# Side-chain requirements for a minibinder against a Spirochaetota SGNH hydrolase-type protein

An isoleucine on a surface helix marks the site examined here, on an SGNH hydrolase-type esterase domain-containing protein from Spirochaetota. Its hydrocarbon side chain lies among lysines, small residues and an adjoining loop. All structures and binding effects described here are computed, and none is measured.

Target sequence: MRPKTHKLSSIIKKNTFTLWLHAGDSISEDNHCTEGYPNYLRLADNVLRPVFSKKKYSIFNTAVGGRKLADEVLVLNDKLHKFQPDFISLMFGMNDSAAGSAALDEFIINLRKTADILKEYAKPCVFFTQNPLDYRCDIKAINCRKDYPLFAKAVTATCIKEKIPLVDIYTQWKAEVLEKDNNEHFKLMHDAVHPNHKGHEYIFQIIRKKILGV

Starting binder, 91 residues: MKKKSKAEQKELIEKARKGVKKVVKLLDIALDDEFIENFDEEIQNAYKNFKKNPDDPDAVKEFAKVLYQYSDVFMNFLDDETEEVLDQLYD

Structure prediction before any mutation:
Amino acid sequence: MRPKTHKLSSIIKKNTFTLWLHAGDSISEDNHCTEGYPNYLRLADNVLRPVFSKKKYSIFNTAVGGRKLADEVLVLNDKLHKFQPDFISLMFGMNDSAAGSAALDEFIINLRKTADILKEYAKPCVFFTQNPLDYRCDIKAINCRKDYPLFAKAVTATCIKEKIPLVDIYTQWKAEVLEKDNNEHFKLMHDAVHPNHKGHEYIFQIIRKKILGV
Amino acid sequence: MKKKSKAEQKELIEKARKGVKKVVKLLDIALDDEFIENFDEEIQNAYKNFKKNPDDPDAVKEFAKVLYQYSDVFMNFLDDETEEVLDQLYD
């Protein structure tokens, strides 16, 4: 049977209350490089709120700037059991990649551990890859993240292997924006790493289409 | 749920072939061969068989079935048109 039941709107309709817990880094933090405009999670909240009563759901954004999957994997199980979310999303890889390709094996191990934790918890979940870098900006941030594309690919490959639902923002952004016109990519970026508010709108539209159901 | 004629099945398989080609194009952008070698045999074999024989209806059906069974895993690679075709083939 096809797993269409992972749409967030369907989960909210079935539950008395739905808690969506997100774990991530600065790309997921509220007001990080978005110039005061909503980030992609706030945009998701903005489209869900007119459809559902205030008492039907909440989005709990636990993202912390600079956070790595290596940090999250240590606390994820405790976080899930303490907060009992009905839907879980994760977005990591950019900061793990700053240690270079030497950290890739550890990152893949941590992805597998994350998958095991999510499977044992057994609630709907999704992993997001992240935006591509802007190689024309801050050379220092780019130099330490030269291997970031391998980390984004590792997320995609591990999620497919472990059967974890995936929204592959990196691949979609690369195919639809970067490879068509580099200047369109630049318009979506605040700095080398972080999307601006237009980049967050783009991420939101991908997430809306794939998982929100509104 | 009416049975589809052989002509209707052939038409759906051709639509599926187009959808599967779009998915493979995105997967080739997303992943290196080394990562694909680590997939479950079912997924790996379906992907490889389609790439070798993209016009073979059996190769098309094999990978389309994988995409249908694991559609939330592959959801970023599936557009609405392809999902509709998969539903018509396998629902």
């Amino acid at each position: 049977m096809r797993p269409k039941t992972h749409k967030l709107s369907s989960i909210i309709k079935k539950n008395t209350f739905t808690l969506w817990l997100h774990a991530g880094d600065s790309i997921s933090e509220d007001n990080h490089c978005t110039e005061g405009y909503p980030n992609y999670l706030r945009l998701a909240d903005n489209v869900l709120r007119p459809v559902f009563s205030k008492k039907k759901y909440s989005i709990f954004n636990t993202a912390v700037g600079g956070r790595k999957l290596a940090d999250e994997v240590l606390v994820l199980n405790d976080k899930l059991h303490k907060f009992q979310p009905d839907f879980i999303s994760l977005m990591f890889g950019m900061n793990d990649s700053a240690a270079g390709s030497a950290a890739l094996d550890e990152f893949i191990i941590n992805l597998r551990k994350t998958a095991d934790i999510l499977k044992e918890y057994a609630k709907p979940c999704v992993f997001f890859t992240q935006n591509p870098l802007d190689y024309r900006c801050d050379i220092k941030a780019i130099n330490c993240r030269k291997d970031y594309p391998l980390f984004a690919k590792a997320v995609t490959a591990t999620c497919i292997k472990e059967k974890i639902p995936l929204v592959d923002i990196y691949t979609q952004w690369k195919a639809e924006v970067l490879e068509k016109d580099n200047n369109e990519h630049f318009k979506l970026m605040h700095d080398a790493v972080h999307p601006n508010h237009k980049g967050h709108e783009y991420i939101f539209q991908i997430i809306r289409k794939k998982i929100l159901g509104v | 749920m009416k049975k589809k004629s052989k002509a209707e099945q052939k038409e759906l398989i051709e639509k599926a072939r187009k959808g599967v080609k779009k998915v493979v194009k995105l997967l080739d952008i997303a992943l290196d061969d080394e990562f694909i070698e680590n997939f479950d045999e079912e997924i790996q074999n379906a992907y490889k068989n389609f790439k070798k024989n993209p016009d073979d209806p059996d190769a098309v059906k094999e990978f389309a079935k994988v995409l249908y069974q694991y559609s939330d895993v592959f959801m970023n690679f599936l557009d609405d048109e392809t999902e509709e075709v998969l539903d018509q083939l396998y629902d």

The isoleucine is target I160, and binder residues F39, V73 and F74 pack against it. Binder L31 and F35 cover target K153 and A157, while the binder's fourth helix reaches from target R2 to the loop containing P165 and D168. Every mutation is made in the binder, on the current lead, which is initially the starting design.

## 1. Positions 80 and 83

Changing D to E at position 80 and E to A at position 83 leaves predicted affinity about the same, and the current lead stays. Both lie in the fifth helix. Position 80 has no stable target contact with either acid, and position 83 only grazes target R2 before and after, so there is little to lose.

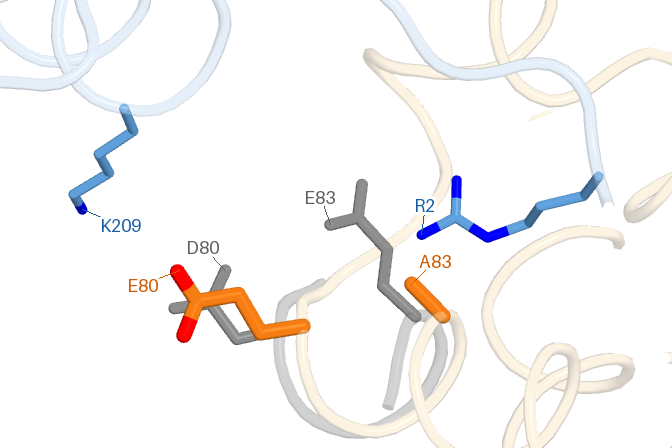
D to E at position 80 and E to A at position 83 near target R2 and K209, with old side chains gray, new ones orange and target residues blue. Dashes in these pictures mark polar contacts in a single prediction; some don't hold up in repeat predictions, and the text doesn't count them.

## 2. Positions 29 and 76

With I to M at position 29 and N to E at position 76, predicted affinity is far lower, and the variant is discarded. I29, in the first helix, originally packs against target T171. N76, in the fourth, lies against target V167 and D168 and hydrogen-bonds to the D168 backbone. The variant cannot be placed reliably, but glutamate lacks the amide's donor group and would bring negative charge beside an aspartate. The methionine may also contribute.

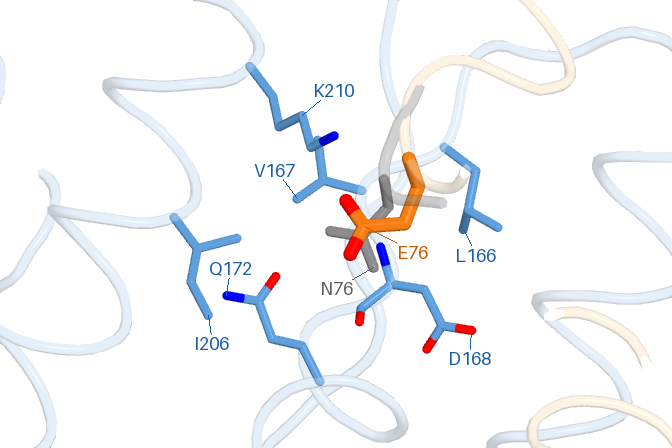
N to E at position 76, with target V167, D168 and Q172.

## 3. Positions 26 and 76

Predicted affinity is lower with L to Q at position 26 and N to L at position 76, so neither is kept. Binder L26 only brushes target T171 and A175. No dependable pose emerges, but a leucine side chain cannot supply N76's hydrogen bond to target D168. Both replacements of N76 suggest that its amide matters, although neither isolates it.

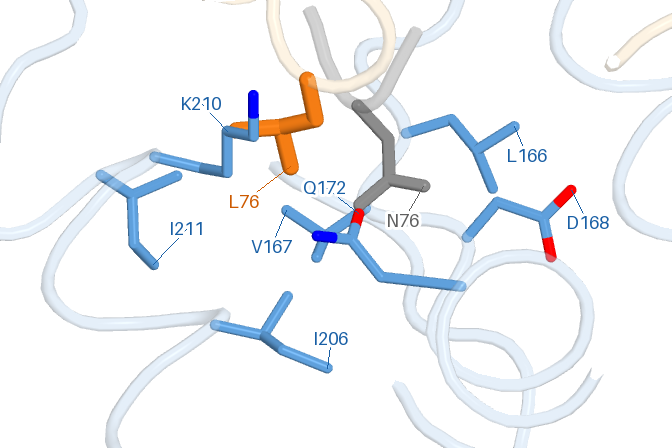
N to L at position 76, overlaid on the earlier pose beside target V167 and D168.

## 4. Positions 70 and 73

The variant with Y to S at position 70 and V to F at position 73 has essentially unchanged predicted affinity and is not adopted. Both fourth-helix residues originally touch target K163. S70 gives this up, while F73 keeps valine's contact with target I160 and reaches T156, L166 and D168. The binder shifts, gaining contacts with target A175 and E179 while L31 leaves target T156 and A157. Gains and losses seem to cancel.

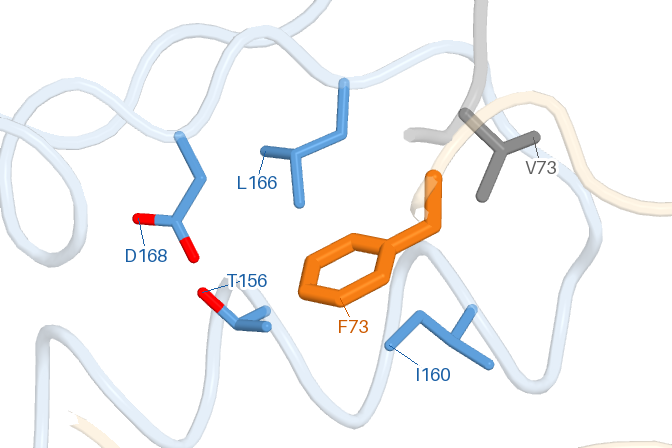
V to F at position 73 among target T156, I160, L166 and D168, with the old binder overlaid on the new pose.

## 5. Positions 31 and 83

Introducing L to M at position 31 and E to F at position 83 lowers predicted affinity, and the current lead stands. From its loop, L31 packs against target K153, T156 and A157, whereas E83 is peripheral. The variant's placement is uncertain. A flexible methionine may fit this patch less well than branched leucine, though the phenylalanine could also be responsible.

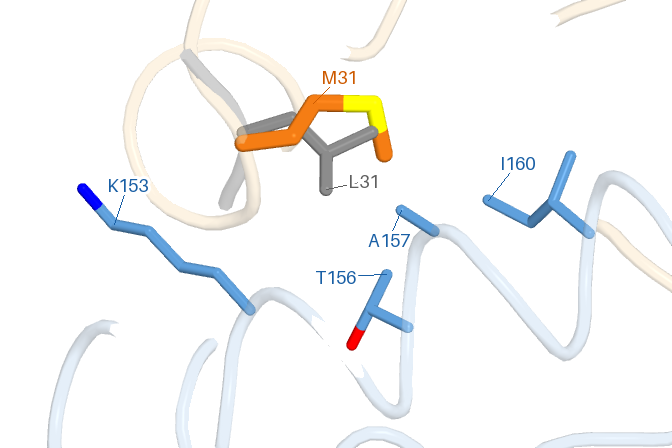
L to M at position 31, with target K153, T156 and A157.

## 6. Positions 73 and 74

Predicted affinity falls sharply on changing V to N at position 73 and F to R at position 74, and both are rejected. The original residues both pack against target I160. No trustworthy pose shows what follows, but arginine exchanges a nonpolar ring for positive charge on a lysine-rich surface, a plausible penalty. The asparagine's share cannot be separated.

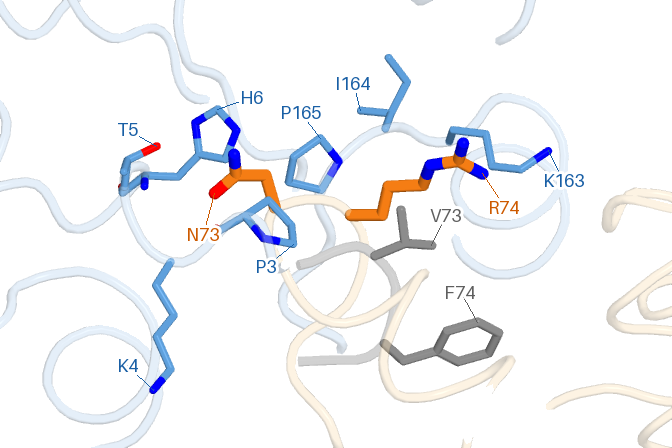
V to N at position 73 and F to R at position 74, overlaid on the earlier pose near target K163, I164 and P165.

## 7. Positions 70 and 87

Y to R at position 70 with D to W at position 87 makes little difference to predicted affinity, and the current lead remains. Position 70 loses its contact with target K163. In the fifth helix, tryptophan packs against target R2 where aspartate formed a salt bridge. As the binder moves, I29 gains target A175 and E179, and F35 loses target K153 and A154. Neither original side chain appears indispensable.

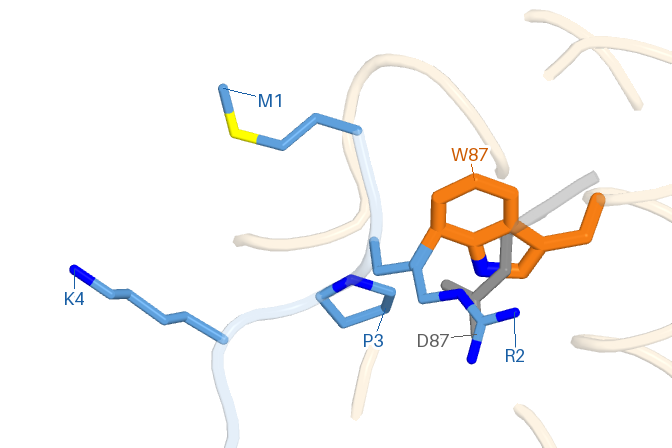
D to W at position 87 beside target M1, R2, P3 and K4.

## 8. Positions 40 and 70

Predicted affinity holds roughly level with D to G at position 40 and Y to A at position 70, which are not retained. Loop residue D40 loses its salt bridge to target K163, and A70 makes no lasting contact. The pose shifts, bringing binder L26 onto target T171 and Q172 but breaking binder D32's salt bridge to target K153. These ion pairs may be worth little, or the new packing may compensate.

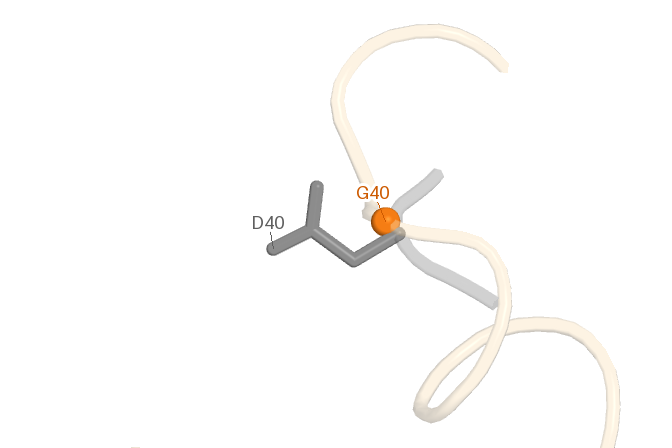
D to G at position 40, with the old binder overlaid on the new pose and no target residue near enough to draw.

## 9. Positions 31 and 68

Combining L to F at position 31 with Y to M at position 68 gives lower predicted affinity, and the pair is dropped. L31's patch around target A157 must now accept a larger ring, while the fourth helix loses the tyrosine that rests on target R2. With no reliable pose, either could explain the decline.

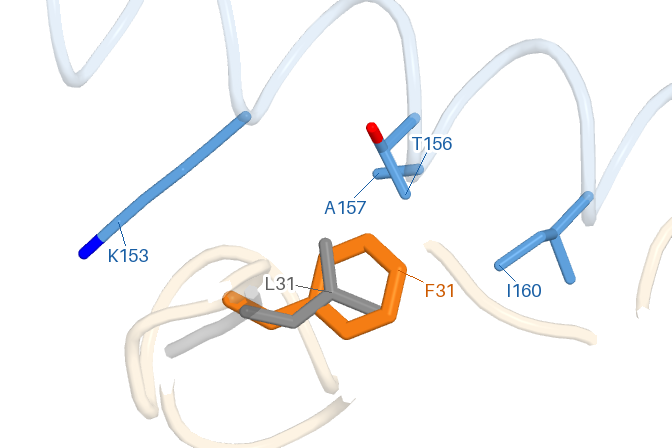
L to F at position 31, with target K153, T156, A157 and I160.

## 10. Positions 72 and 87

After D to A at position 72 and D to E at position 87, predicted affinity is comparable, and the current lead is unchanged. D72, in the fourth helix, packs against target P165, whereas alanine only skims P165 and T5. E87 preserves the salt bridge to target R2. The aspartate at position 72 apparently contributes little overall.

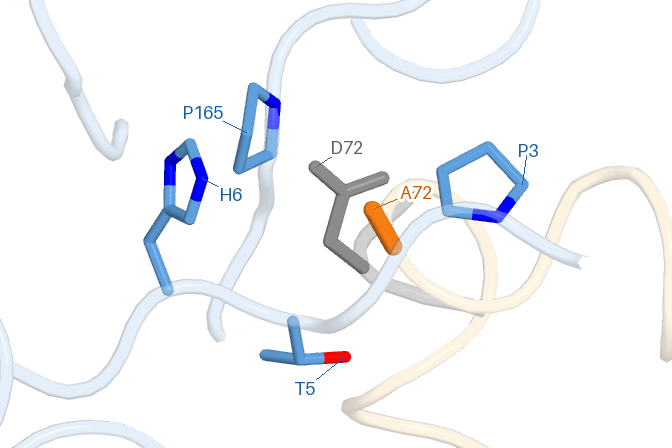
D to A at position 72 near target P3, T5 and P165.

## 11. Positions 72 and 87

D to F at position 72 and D to Y at position 87 yield lower predicted affinity and are set aside. The rings replace residues contacting target P165 and R2, respectively, and the pose becomes uncertain. Since tryptophan is tolerated at position 87 in variant 7, crowding at position 72 is the likelier cause, though unproven.

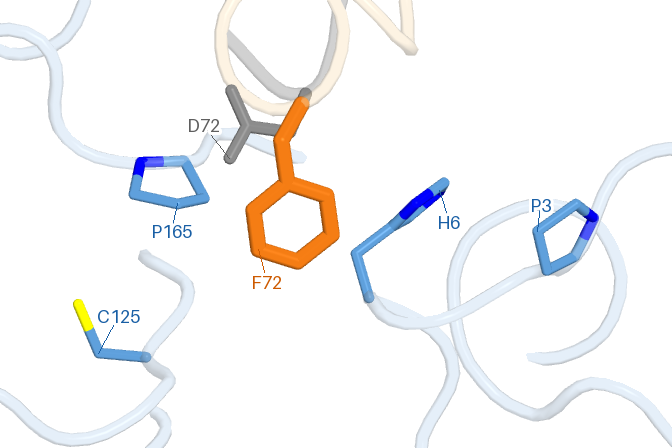
D to F at position 72, with target P3, H6, C125 and P165.

## 12. Positions 19 and 68

Predicted affinity is lower for G to A at position 19 with Y to K at position 68, so the current lead persists. G19, in the first helix, has no stable target contact. Lysine replaces a ring packed against target R2 with a charge that could repel it. The pose is unresolved, however, and an effect of alanine on the binder's fold cannot be excluded.

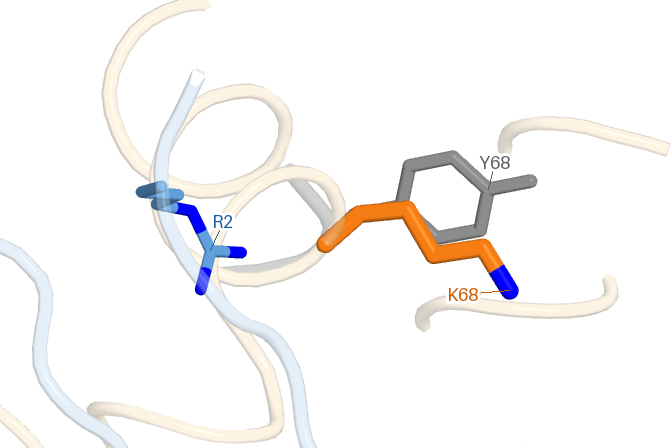
Y to K at position 68 beside target R2.

## 13. Positions 72 and 73

With D to N at position 72 and V to S at position 73, predicted affinity is far higher, and this variant becomes the current lead. N72 keeps the packing on target P165 and adds hydrogen bonds to target T5 and the backbones of P3 and T5. Its own backbone pairs with that of target L166. S73 still touches target I160 and now hydrogen-bonds to the backbones of target C159 and I164.

Unlike the side chains they replace, the amide and hydroxyl can donate hydrogen bonds to backbone carbonyls, which probably explains the gain, though the credit cannot be divided. Binder F77 also reaches target T171, while binder D40 loses its salt bridge to target K163.

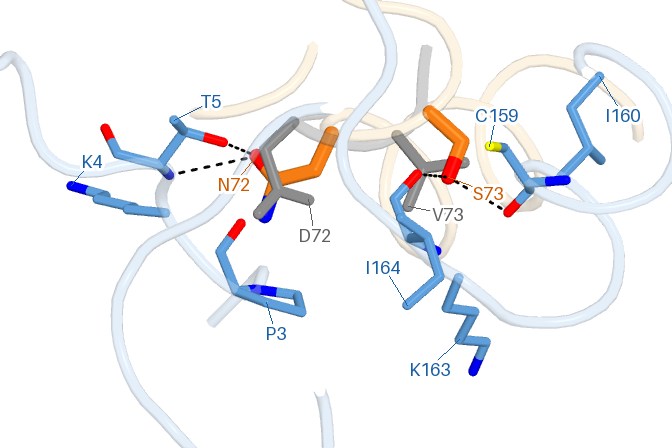
D to N at position 72 and V to S at position 73, with target P3, T5, C159, I160 and I164.

## 14. Positions 39 and 75

Changing F to L at position 39 and M to D at position 75 makes predicted affinity far lower, and neither is carried forward. In the binder's loop, L39 retains target I160 and K161 but loses A157. In the fourth helix, M75 packs against target T5, P165, K210 and I211. Aspartate gives up all this packing, keeping the backbone hydrogen bond to K210 and adding a salt bridge to target R2. The new ion pair seems a poor substitute for the nonpolar contacts lost at both positions.

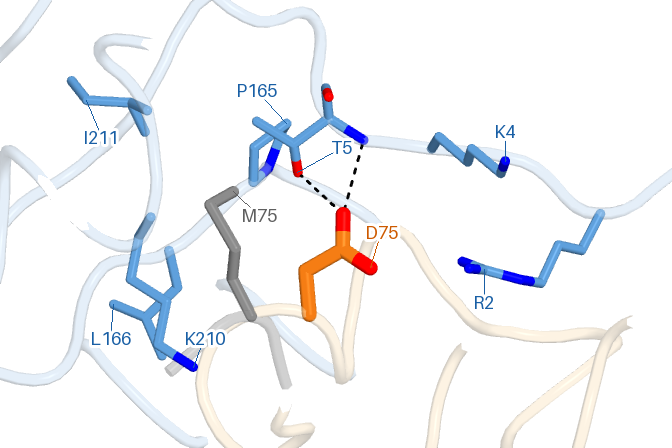
M to D at position 75 among target R2, T5, P165, K210 and I211.

## 15. Positions 38 and 73

The pairing of N to E at position 38 and S to V at position 73 has lower predicted affinity and is not kept. E38, in the second helix, preserves the backbone hydrogen bond to target K161 and adds a salt bridge to target R112. Valine packs against target I160 and K163 but forfeits serine's bonds to target C159 and I164. Binder N72 also slips off target P165. This supports a role for the serine hydroxyl, although a cost from E38 remains possible.

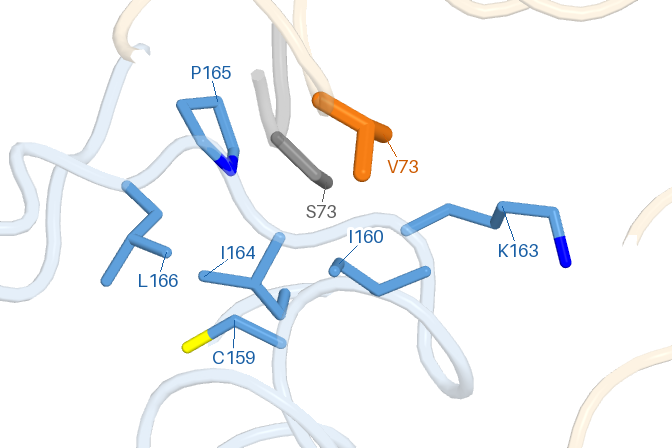
S to V at position 73, with target C159, I160, K163 and I164.

## 16. Positions 69 and 77

Q to E at position 69 and F to Y at position 77 give higher predicted affinity, and both enter the current lead. Both lie in the fourth helix. Position 69 remains marginal, only grazing target K163. Y77 loses phenylalanine's contact with target T171 but keeps the packing on target D168 and adds a hydrogen bond to it. Binder M75 also gains target L166. The new hydroxyl is the most evident explanation, though glutamate's charge may help near the target's lysines.

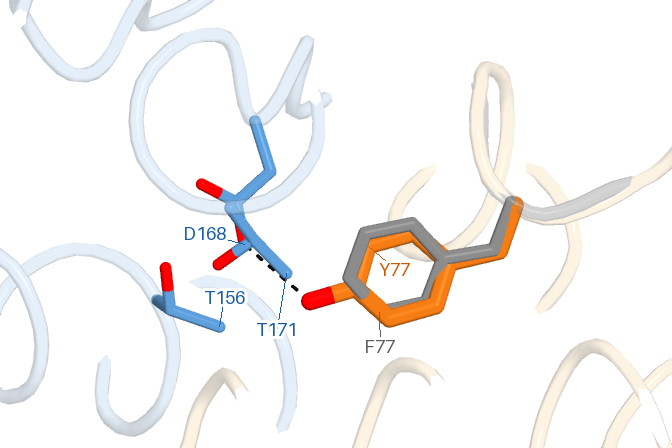
F to Y at position 77, with target T156, D168 and T171.

## What the target asks of a binder

Variant 16 is the best design, carrying E69, N72, S73 and Y77. Its interface is modelled with confidence, and its predicted affinity is far higher than that of the starting design.

Final sequence: MKKKSKAEQKELIEKARKGVKKVVKLLDIALDDEFIENFDEEIQNAYKNFKKNPDDPDAVKEFAKVLYEYSNSFMNYLDDETEEVLDQLYD

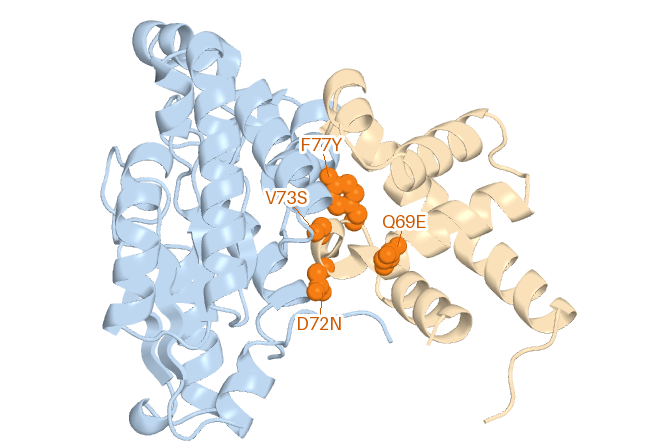
The final complex, with the target pale blue, the binder pale orange and side chains that differ from the start as orange spheres.

The predictions favor a fourth helix that offers neutral hydrogen-bond donors to the target. N72 engages the backbone at target P3 and T5, S73 that at C159 and I164, and N76 and Y77 both bond to target D168. Around these, they favor nonpolar packing: L31, F35 and F39 over target A157, F74 on target I160, and M75 against target P165 and I211. An aromatic residue at position 68 appears to suit target R2.

Binder positions 40, 70, 80 and 87 look more tolerant, and added salt bridges do not rescue variants that lose packing or backbone bonds. Because the mutations come in pairs, individual assignments remain inferences. With that limit, the predictions argue against charge at positions 74 to 76, a bulky ring at position 72, replacing L31 or Y68, and removing the donor groups at positions 73 and 76.